The target is the HIT family protein from Nocardioides sp.

Target sequence: MPVVPYQTDCVLCSVATPIVWQDDAWRLVRTTQRGWPVYYQLILNDHVSEMTDLANGDRERCFQLMWHVESTVRDIFRPDKMNIASLGNMVPHLHWHFIGRYAWDPTFPGSFWQEEELRPLDESREALLLAAVENSDEAIASHLDGLQ

Starting minibinder sequence: SMTLEEQADLLLKVIKESVQKDFGQHVAVLTNIVDQFERSDDGEGREEMRRRFERLFEAMEELYGDNEEAKEFVEELRRRVQ

Predicted structure:
């Protein structure tokens, strides 16, 4: 499968927002959104559109990383549910969303991307989790580095 | 960004307004505050923080008193901040 080179007009080909952890193929970044403070993206370094365009080893590595990201994020932040998704219609560069969902978030139990909010933002709970997220980068990175 | 004292004061308010199903969130936030406290060597504020922790532990015990996991959690965190 051909690897598509770096694309200058792709927002994910360049480094965006704080990188929590990276290796030769993947980056984990914090993706802050108002209402969903526990939100990470695992982003492929190269511009590749689909998981089946990756070599077998890169796909296997991706899955190992995903389960460790989910496990670590769950252990640290104790969300009511993890949402994990890969889309890419707007940005066709492989990235996986990891979103900690809480019963108080604006759209729970509806879709994260749902337009209709079901409740106002709980500012106090959001602020506390955002502070926890801002102080957890080293712990997450150390956990992922331990995977070898 | 919030100071450690502000985080503790806000968490206490949140716990006092909460229901028992919020246990996981309270564990996560309180653990993070204790982690930060352990990394801090600020002797000036430590006694005030210990008083804040005791209020937080009491609030957790009041809300979660019948929950054995919560009892063990609070006991462990008490040891960590002393």

All structures and binding outcomes described here are computed predictions, not measurements.

## Mutant 1

Q: What do Leu10Ser in the binder's first helix and Asn32Trp in its second do together?

A: They are expected to reduce affinity sharply. In the reference, the best design so far, Leu10 rests against target Ser124 and Leu128, and Asn32 against target Ala132. The mutant cannot be placed reliably on the target. Serine gives up hydrophobic surface and tryptophan may crowd the interface, so either could be responsible.

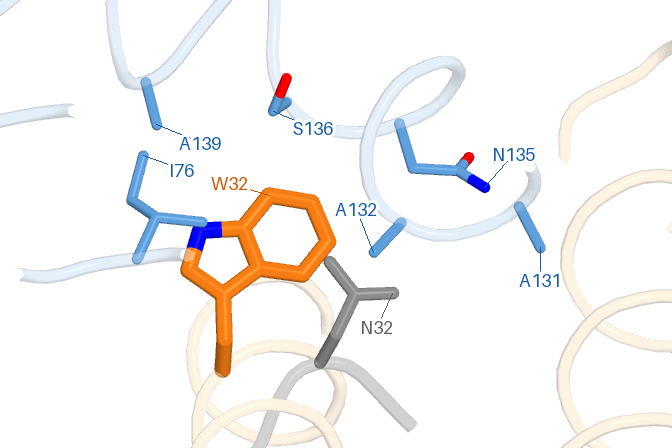
Asn32Trp near target Ala131, Ala132 and Asn135, with the old side chain gray, the new one orange and target residues blue. These views use one predicted model apiece and draw its polar contacts as dashes; the description keeps to bonds found in a majority of the models.

## Mutant 2

Q: How does the binder fare with Gln7Ala in helix 1 and Gln25His in helix 2?

A: Much lower affinity is expected. Gln7 lies against target Ala131, whereas alanine only grazes target Leu128. His25 reaches target Leu128 and Leu129 and hydrogen-bonds to the Arg125 backbone, but loses glutamine's contact with target Tyr102 and hydrogen bond to Trp104. Binder Met2 also leaves target Leu128, and binder Ala28 leaves target Arg78. The losses seem to outweigh the gains, though neither mutation can be singled out.

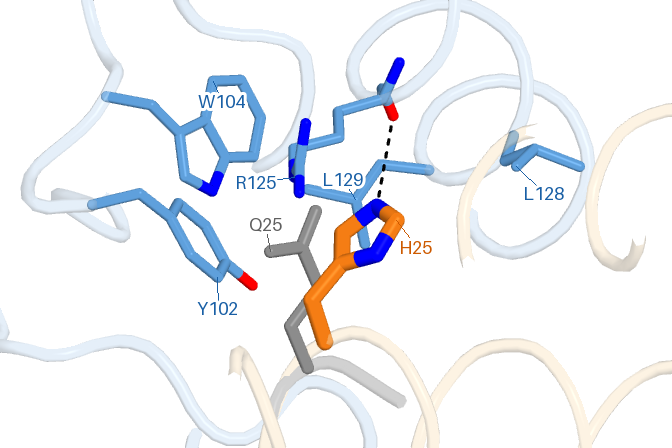
Gln25His among target Tyr102, Trp104, Arg125, Leu128 and Leu129.

## Mutant 3

Q: What follows from Arg39His in helix 2?

A: This mutation is expected to reduce affinity. Arg39 just brushes target Asn135, and histidine makes no lasting contact. Arginine's reach or charge may matter, but so faint a contact explains little.

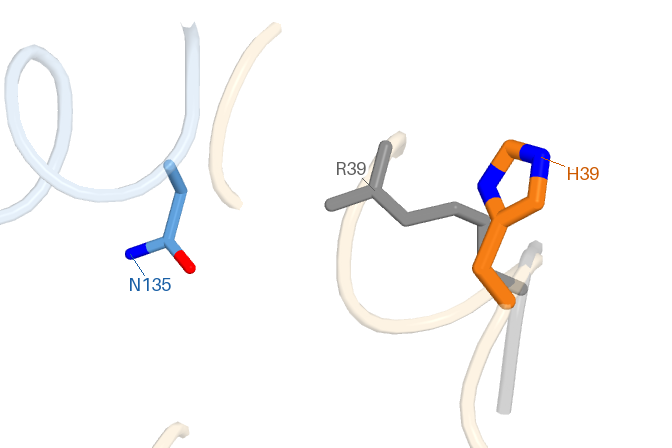
Arg39His beside target Asn135.

## Mutant 4

Q: What is the effect of Ser18Thr, in the loop after helix 1?

A: A large drop in affinity is predicted. Ser18 hydrogen-bonds to target Arg125, which threonine hardly reaches, and binder Met2 loses target Leu128. Threonine keeps the hydroxyl, but its extra methyl group may turn it away from a useful orientation.

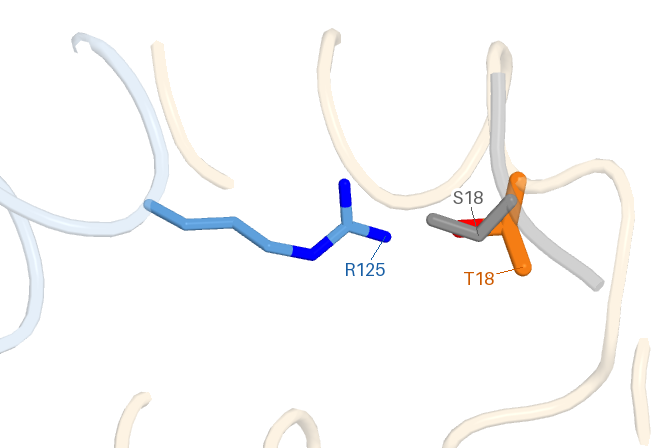
Ser18Thr beside target Arg125.

## Mutant 5

Q: What if Ser1Asp, at the binder's N-terminus, is paired with Ser18Gly?

A: The pair is expected to reduce affinity greatly, and no convincing complex emerges. Ser1 only skims target Glu134, though aspartate could repel it. Glycine removes the hydroxyl that can bond to target Arg125 and may loosen the loop. These effects cannot be separated here.

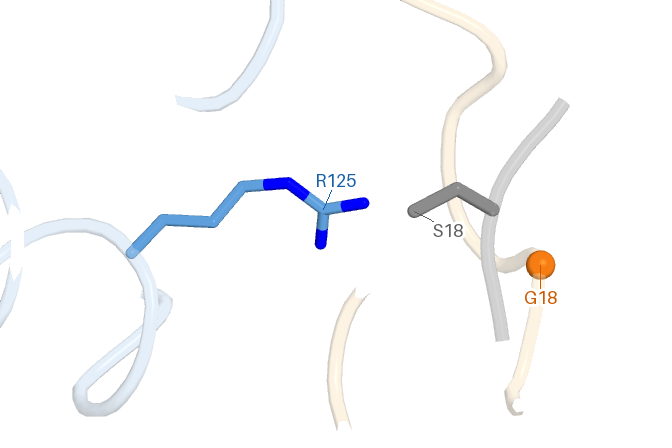
Ser18Gly near target Arg125, with the mutant laid onto the reference pose.

## Mutant 6

Q: How does Asn32Ser in helix 2 compare with the reference?

A: It is expected to enhance affinity, and this mutant becomes the reference. Both side chains sit against target Ala132, so the contacts do not explain the gain. A smaller polar residue may simply fit more easily against the target helix.

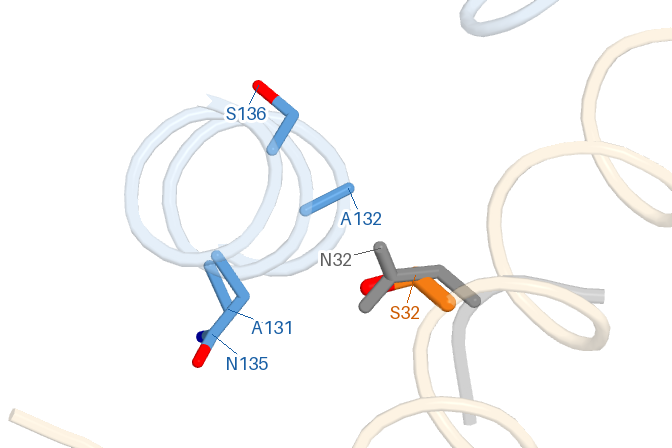
Asn32Ser facing target Ala131, Ala132, Asn135 and Ser136.

## Mutant 7

Q: With Ser32 carried forward, what do Asp22Trp in the loop and Val27Asp in helix 2 do?

A: Predicted affinity falls steeply, and the binding arrangement becomes uncertain. In the reference, Asp22 forms a salt bridge with target Arg125 and Val27 leans on target Arg78. Tryptophan cannot supply that negative charge, and aspartate lacks valine's nonpolar surface. Either loss could matter.

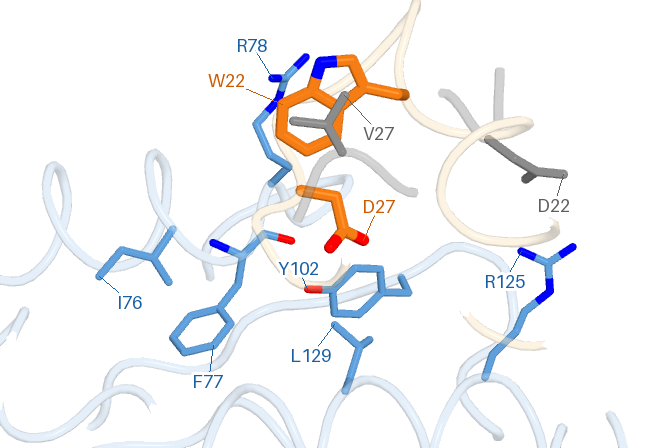
Asp22Trp and Val27Asp overlaid on the reference pose, near target Phe77, Arg78, Tyr102 and Arg125.

## Mutant 8

Q: What happens with Phe73Ala in helix 4?

A: It is expected to reduce affinity severely. Phe73 has no stable contact with the target, yet the mutant cannot be positioned with confidence. The contacts offer no explanation; perhaps the ring supports the binder's own fold and so holds the binding helices in place.

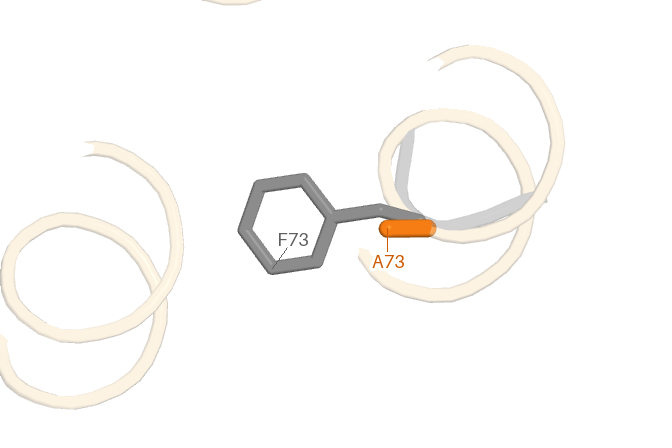
Phe73Ala on the reference pose, with no target residue close enough to draw.

## Mutant 9

Q: What comes of combining Leu10Asn with Gln36Arg in helix 2?

A: Far weaker binding is predicted, with no dependable placement. Asparagine puts a polar amide where leucine meets target Ser124 and Leu128. Arginine replaces a glutamine that lies against target Asn135 and hydrogen-bonds to it. Both mutations plausibly disturb a well-matched contact.

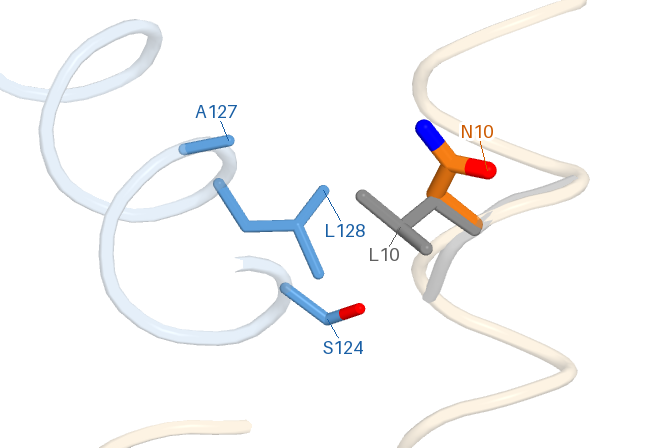
Leu10Asn near target Ser124, Ala127 and Leu128.

## Mutant 10

Q: How does Leu10Asn behave alongside Leu11Pro, its neighbour in helix 1?

A: Together they are expected to reduce affinity markedly. Both leucines cover target Leu128 in the reference, while the mutant has no well-defined bound position. Besides the lost hydrophobic cover, proline lacks a backbone NH and may distort the helix.

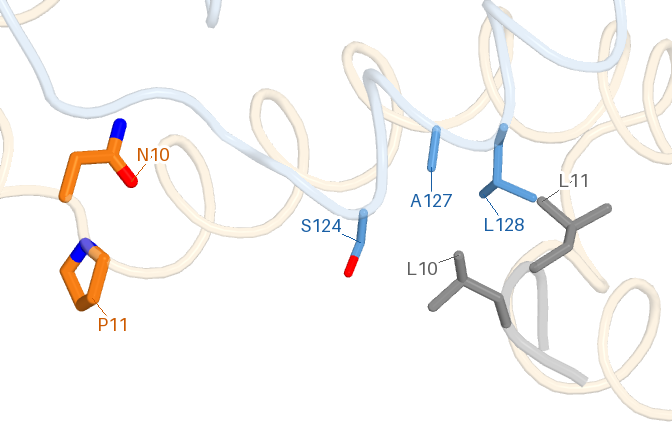
Leu10Asn and Leu11Pro superimposed on the reference pose, by target Ser124, Ala127 and Leu128.

## Mutant 11

Q: What does Val14Tyr in helix 1 do?

A: A large loss of affinity is expected. Tyrosine keeps valine's contacts with target Arg125 and Leu128 and adds a hydrogen bond to Arg125, but binder Val29 loses target Leu129. The bulky ring may push nearby surfaces apart, costing more than the hydrogen bond returns.

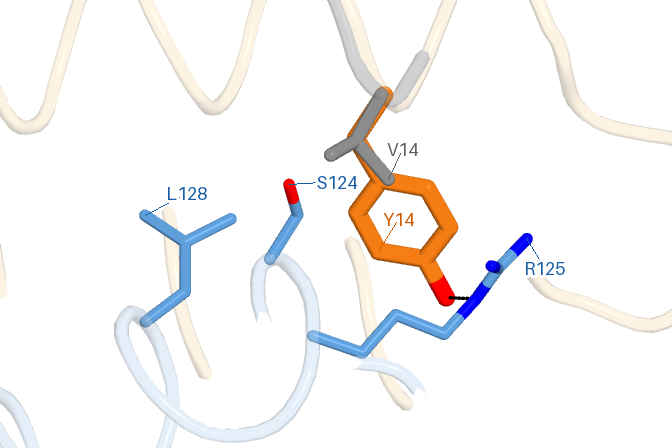
Val14Tyr against target Ser124, Arg125 and Leu128.

## Mutant 12

Q: What is the result of Val29Tyr in helix 2?

A: The mutation is expected to reduce affinity. Like valine, tyrosine touches target Leu128 and Leu129, and it also reaches Arg125. However, binder Met2 loses target Leu128, and binder Glu69 loses a salt bridge with target Arg78. Making room for the ring may shift the binder.

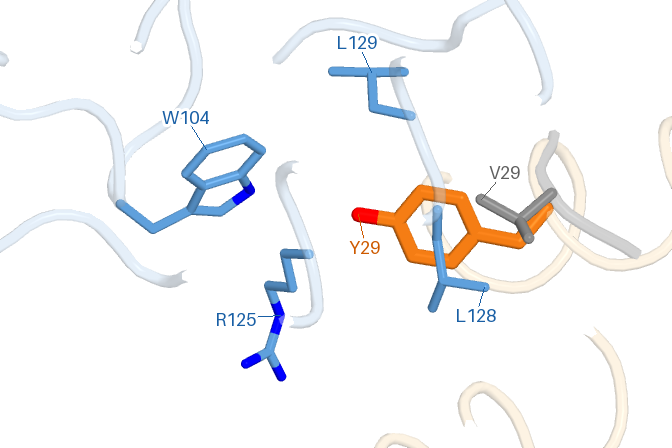
Val29Tyr among target Trp104, Arg125, Leu128 and Leu129.

## Mutant 13

Q: How does the binder respond to Arg39Leu?

A: Lower affinity is predicted. Arginine's light touch on target Asn135 disappears, as it does with histidine. Both replacements are shorter and largely uncharged, which suggests a role for length or charge that the contacts alone do not establish.

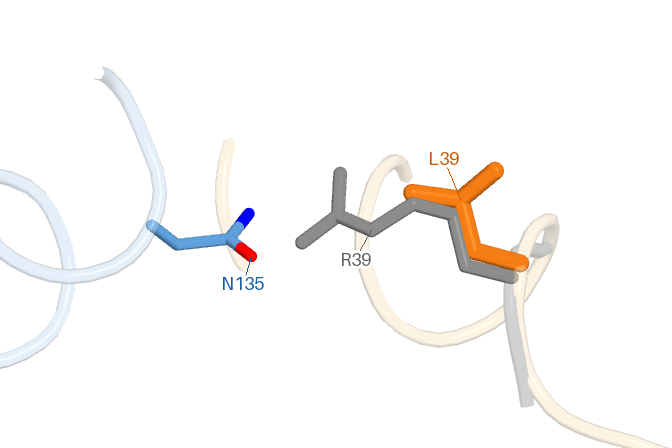
Arg39Leu near target Asn135.

## Mutant 14

Q: What does Leu10Arg do as a single mutation?

A: It is expected to reduce affinity drastically, leaving no trustworthy model of the complex. A charged side chain replaces the leucine lying on target Ser124 and Leu128. This mutant isolates position 10 and supports the inference that it needs a fitting hydrophobic residue.

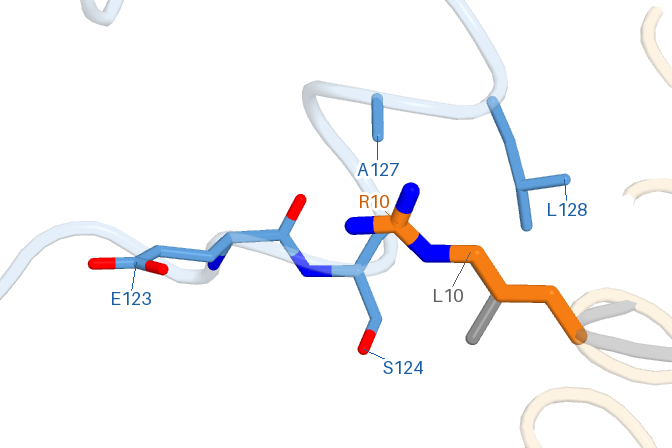
Leu10Arg laid onto the reference pose, near target Glu123, Ser124, Ala127 and Leu128.

## Mutant 15

Q: What happens when helix 2 takes both Phe23Trp and Gln25Phe?

A: The pair is expected to enhance affinity, and both mutations join Ser32 in the reference. Position 23 only grazes target Arg78 with either ring. Gln25 in the outgoing reference touches target Tyr102 and hydrogen-bonds to Trp104 and Arg125, whereas Phe25 nestles against target Trp104, Arg125, Leu128 and Leu129.

Covering this largely nonpolar patch may outweigh the lost hydrogen bonds, along with binder Val29's lost contact with target Leu129 and binder Glu69's lost salt bridge to target Arg78. Neither mutation is tested alone, so the credit belongs to the pair.

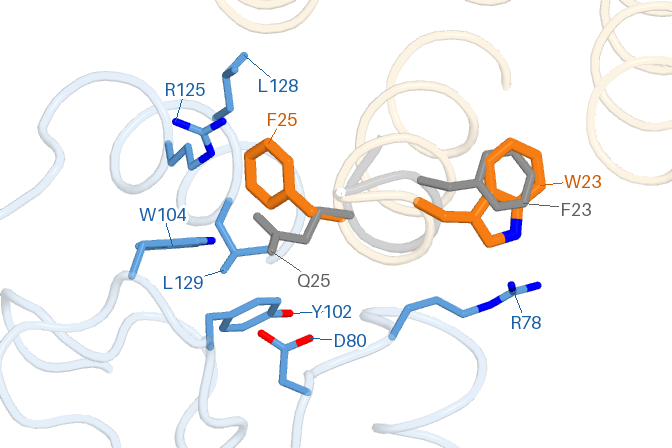
Phe23Trp and Gln25Phe with target Arg78, Tyr102, Trp104, Arg125, Leu128 and Leu129.

## Mutant 16

Q: What do Leu10Trp and Phe25Gln do to this reference?

A: Affinity is expected to fall a long way, and the mutant finds no clear seat on the target. Tryptophan, although hydrophobic, may be too large for leucine's place by target Ser124 and Leu128. Glutamine removes the ring covering target Trp104, Arg125, Leu128 and Leu129. Their separate shares are unknown.

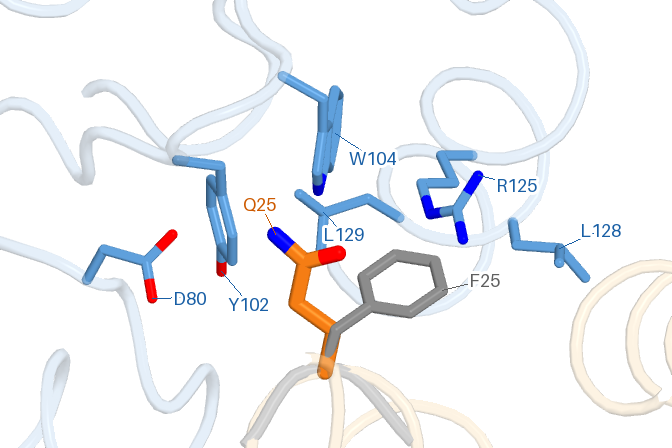
Phe25Gln overlaid on the reference pose, among target Tyr102, Trp104, Arg125, Leu128 and Leu129.

## Mutant 17

Q: What is the effect of Ser1Glu at the N-terminus?

A: Affinity is expected to stay about the same, and the reference keeps Ser1. Glutamate loses serine's faint contact with target Glu134, and binder Ala28 loses target Arg78. Neither contact appears decisive here.

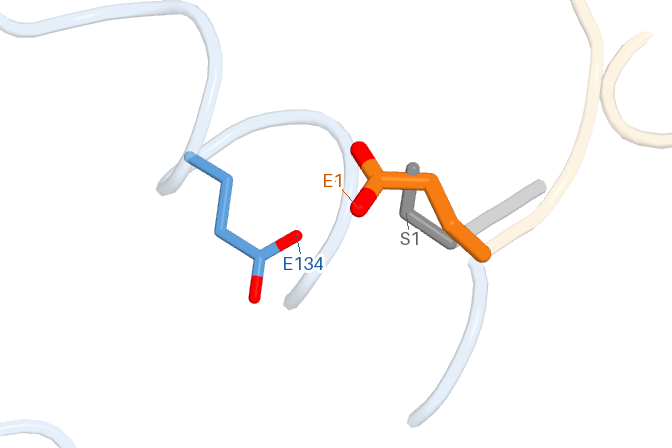
Ser1Glu near target Glu134.

## The resulting design

The best design is mutant 15, which carries Phe23Trp, Gln25Phe and Asn32Ser. Its interface is modelled with confidence, and its predicted affinity is far higher than that of the starting binder.

Final sequence: SMTLEEQADLLLKVIKESVQKDWGFHVAVLTSIVDQFERSDDGEGREEMRRRFERLFEAMEELYGDNEEAKEFVEELRRRVQ

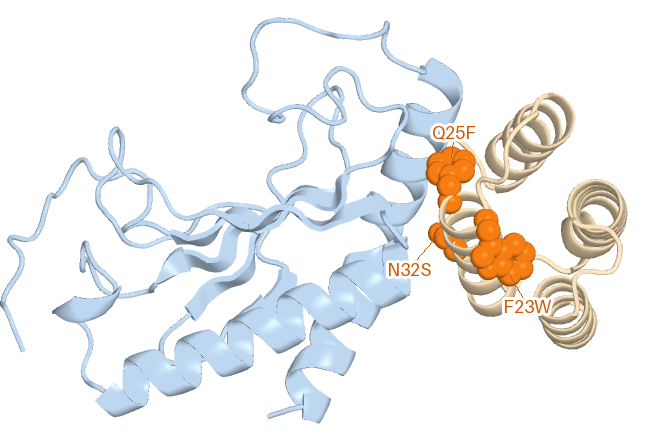
The final complex, with the target pale blue, the binder pale orange and the Phe23Trp, Gln25Phe and Asn32Ser side chains as orange spheres.

## What this target wants

The predictions favor a close hydrophobic fit around target Leu128, supplied by binder Met2, Leu10, Leu11, Val14, Phe25 and Val29. They prefer leucine at position 10 and compact valines at 14 and 29. An aromatic ring suits position 25, at least alongside Trp23, where it also covers target Trp104, Arg125 and Leu129.

Around this core, the favored binder has a small Ser32 against target Ala132, an acidic Asp22 paired with target Arg125, and the amide of Gln36 hydrogen-bonded to target Asn135. Binder Gln7 meets target Ala131, and binder Ala28 meets target Phe77 and Arg78. The predictions also favor keeping binder Ser18, Arg39 and Phe73, although none is a main contact in the final complex.

The single mutations to avoid, by these predictions, are arginine at binder position 10, tyrosine at 14 or 29, threonine at 18, histidine or leucine at 39, and alanine at 73. Serine, asparagine or tryptophan at 10, proline at 11 and loss of the acid at 22 also look unfavorable, though each is seen only in combination. An added contact is best judged by what it costs across the rest of the interface.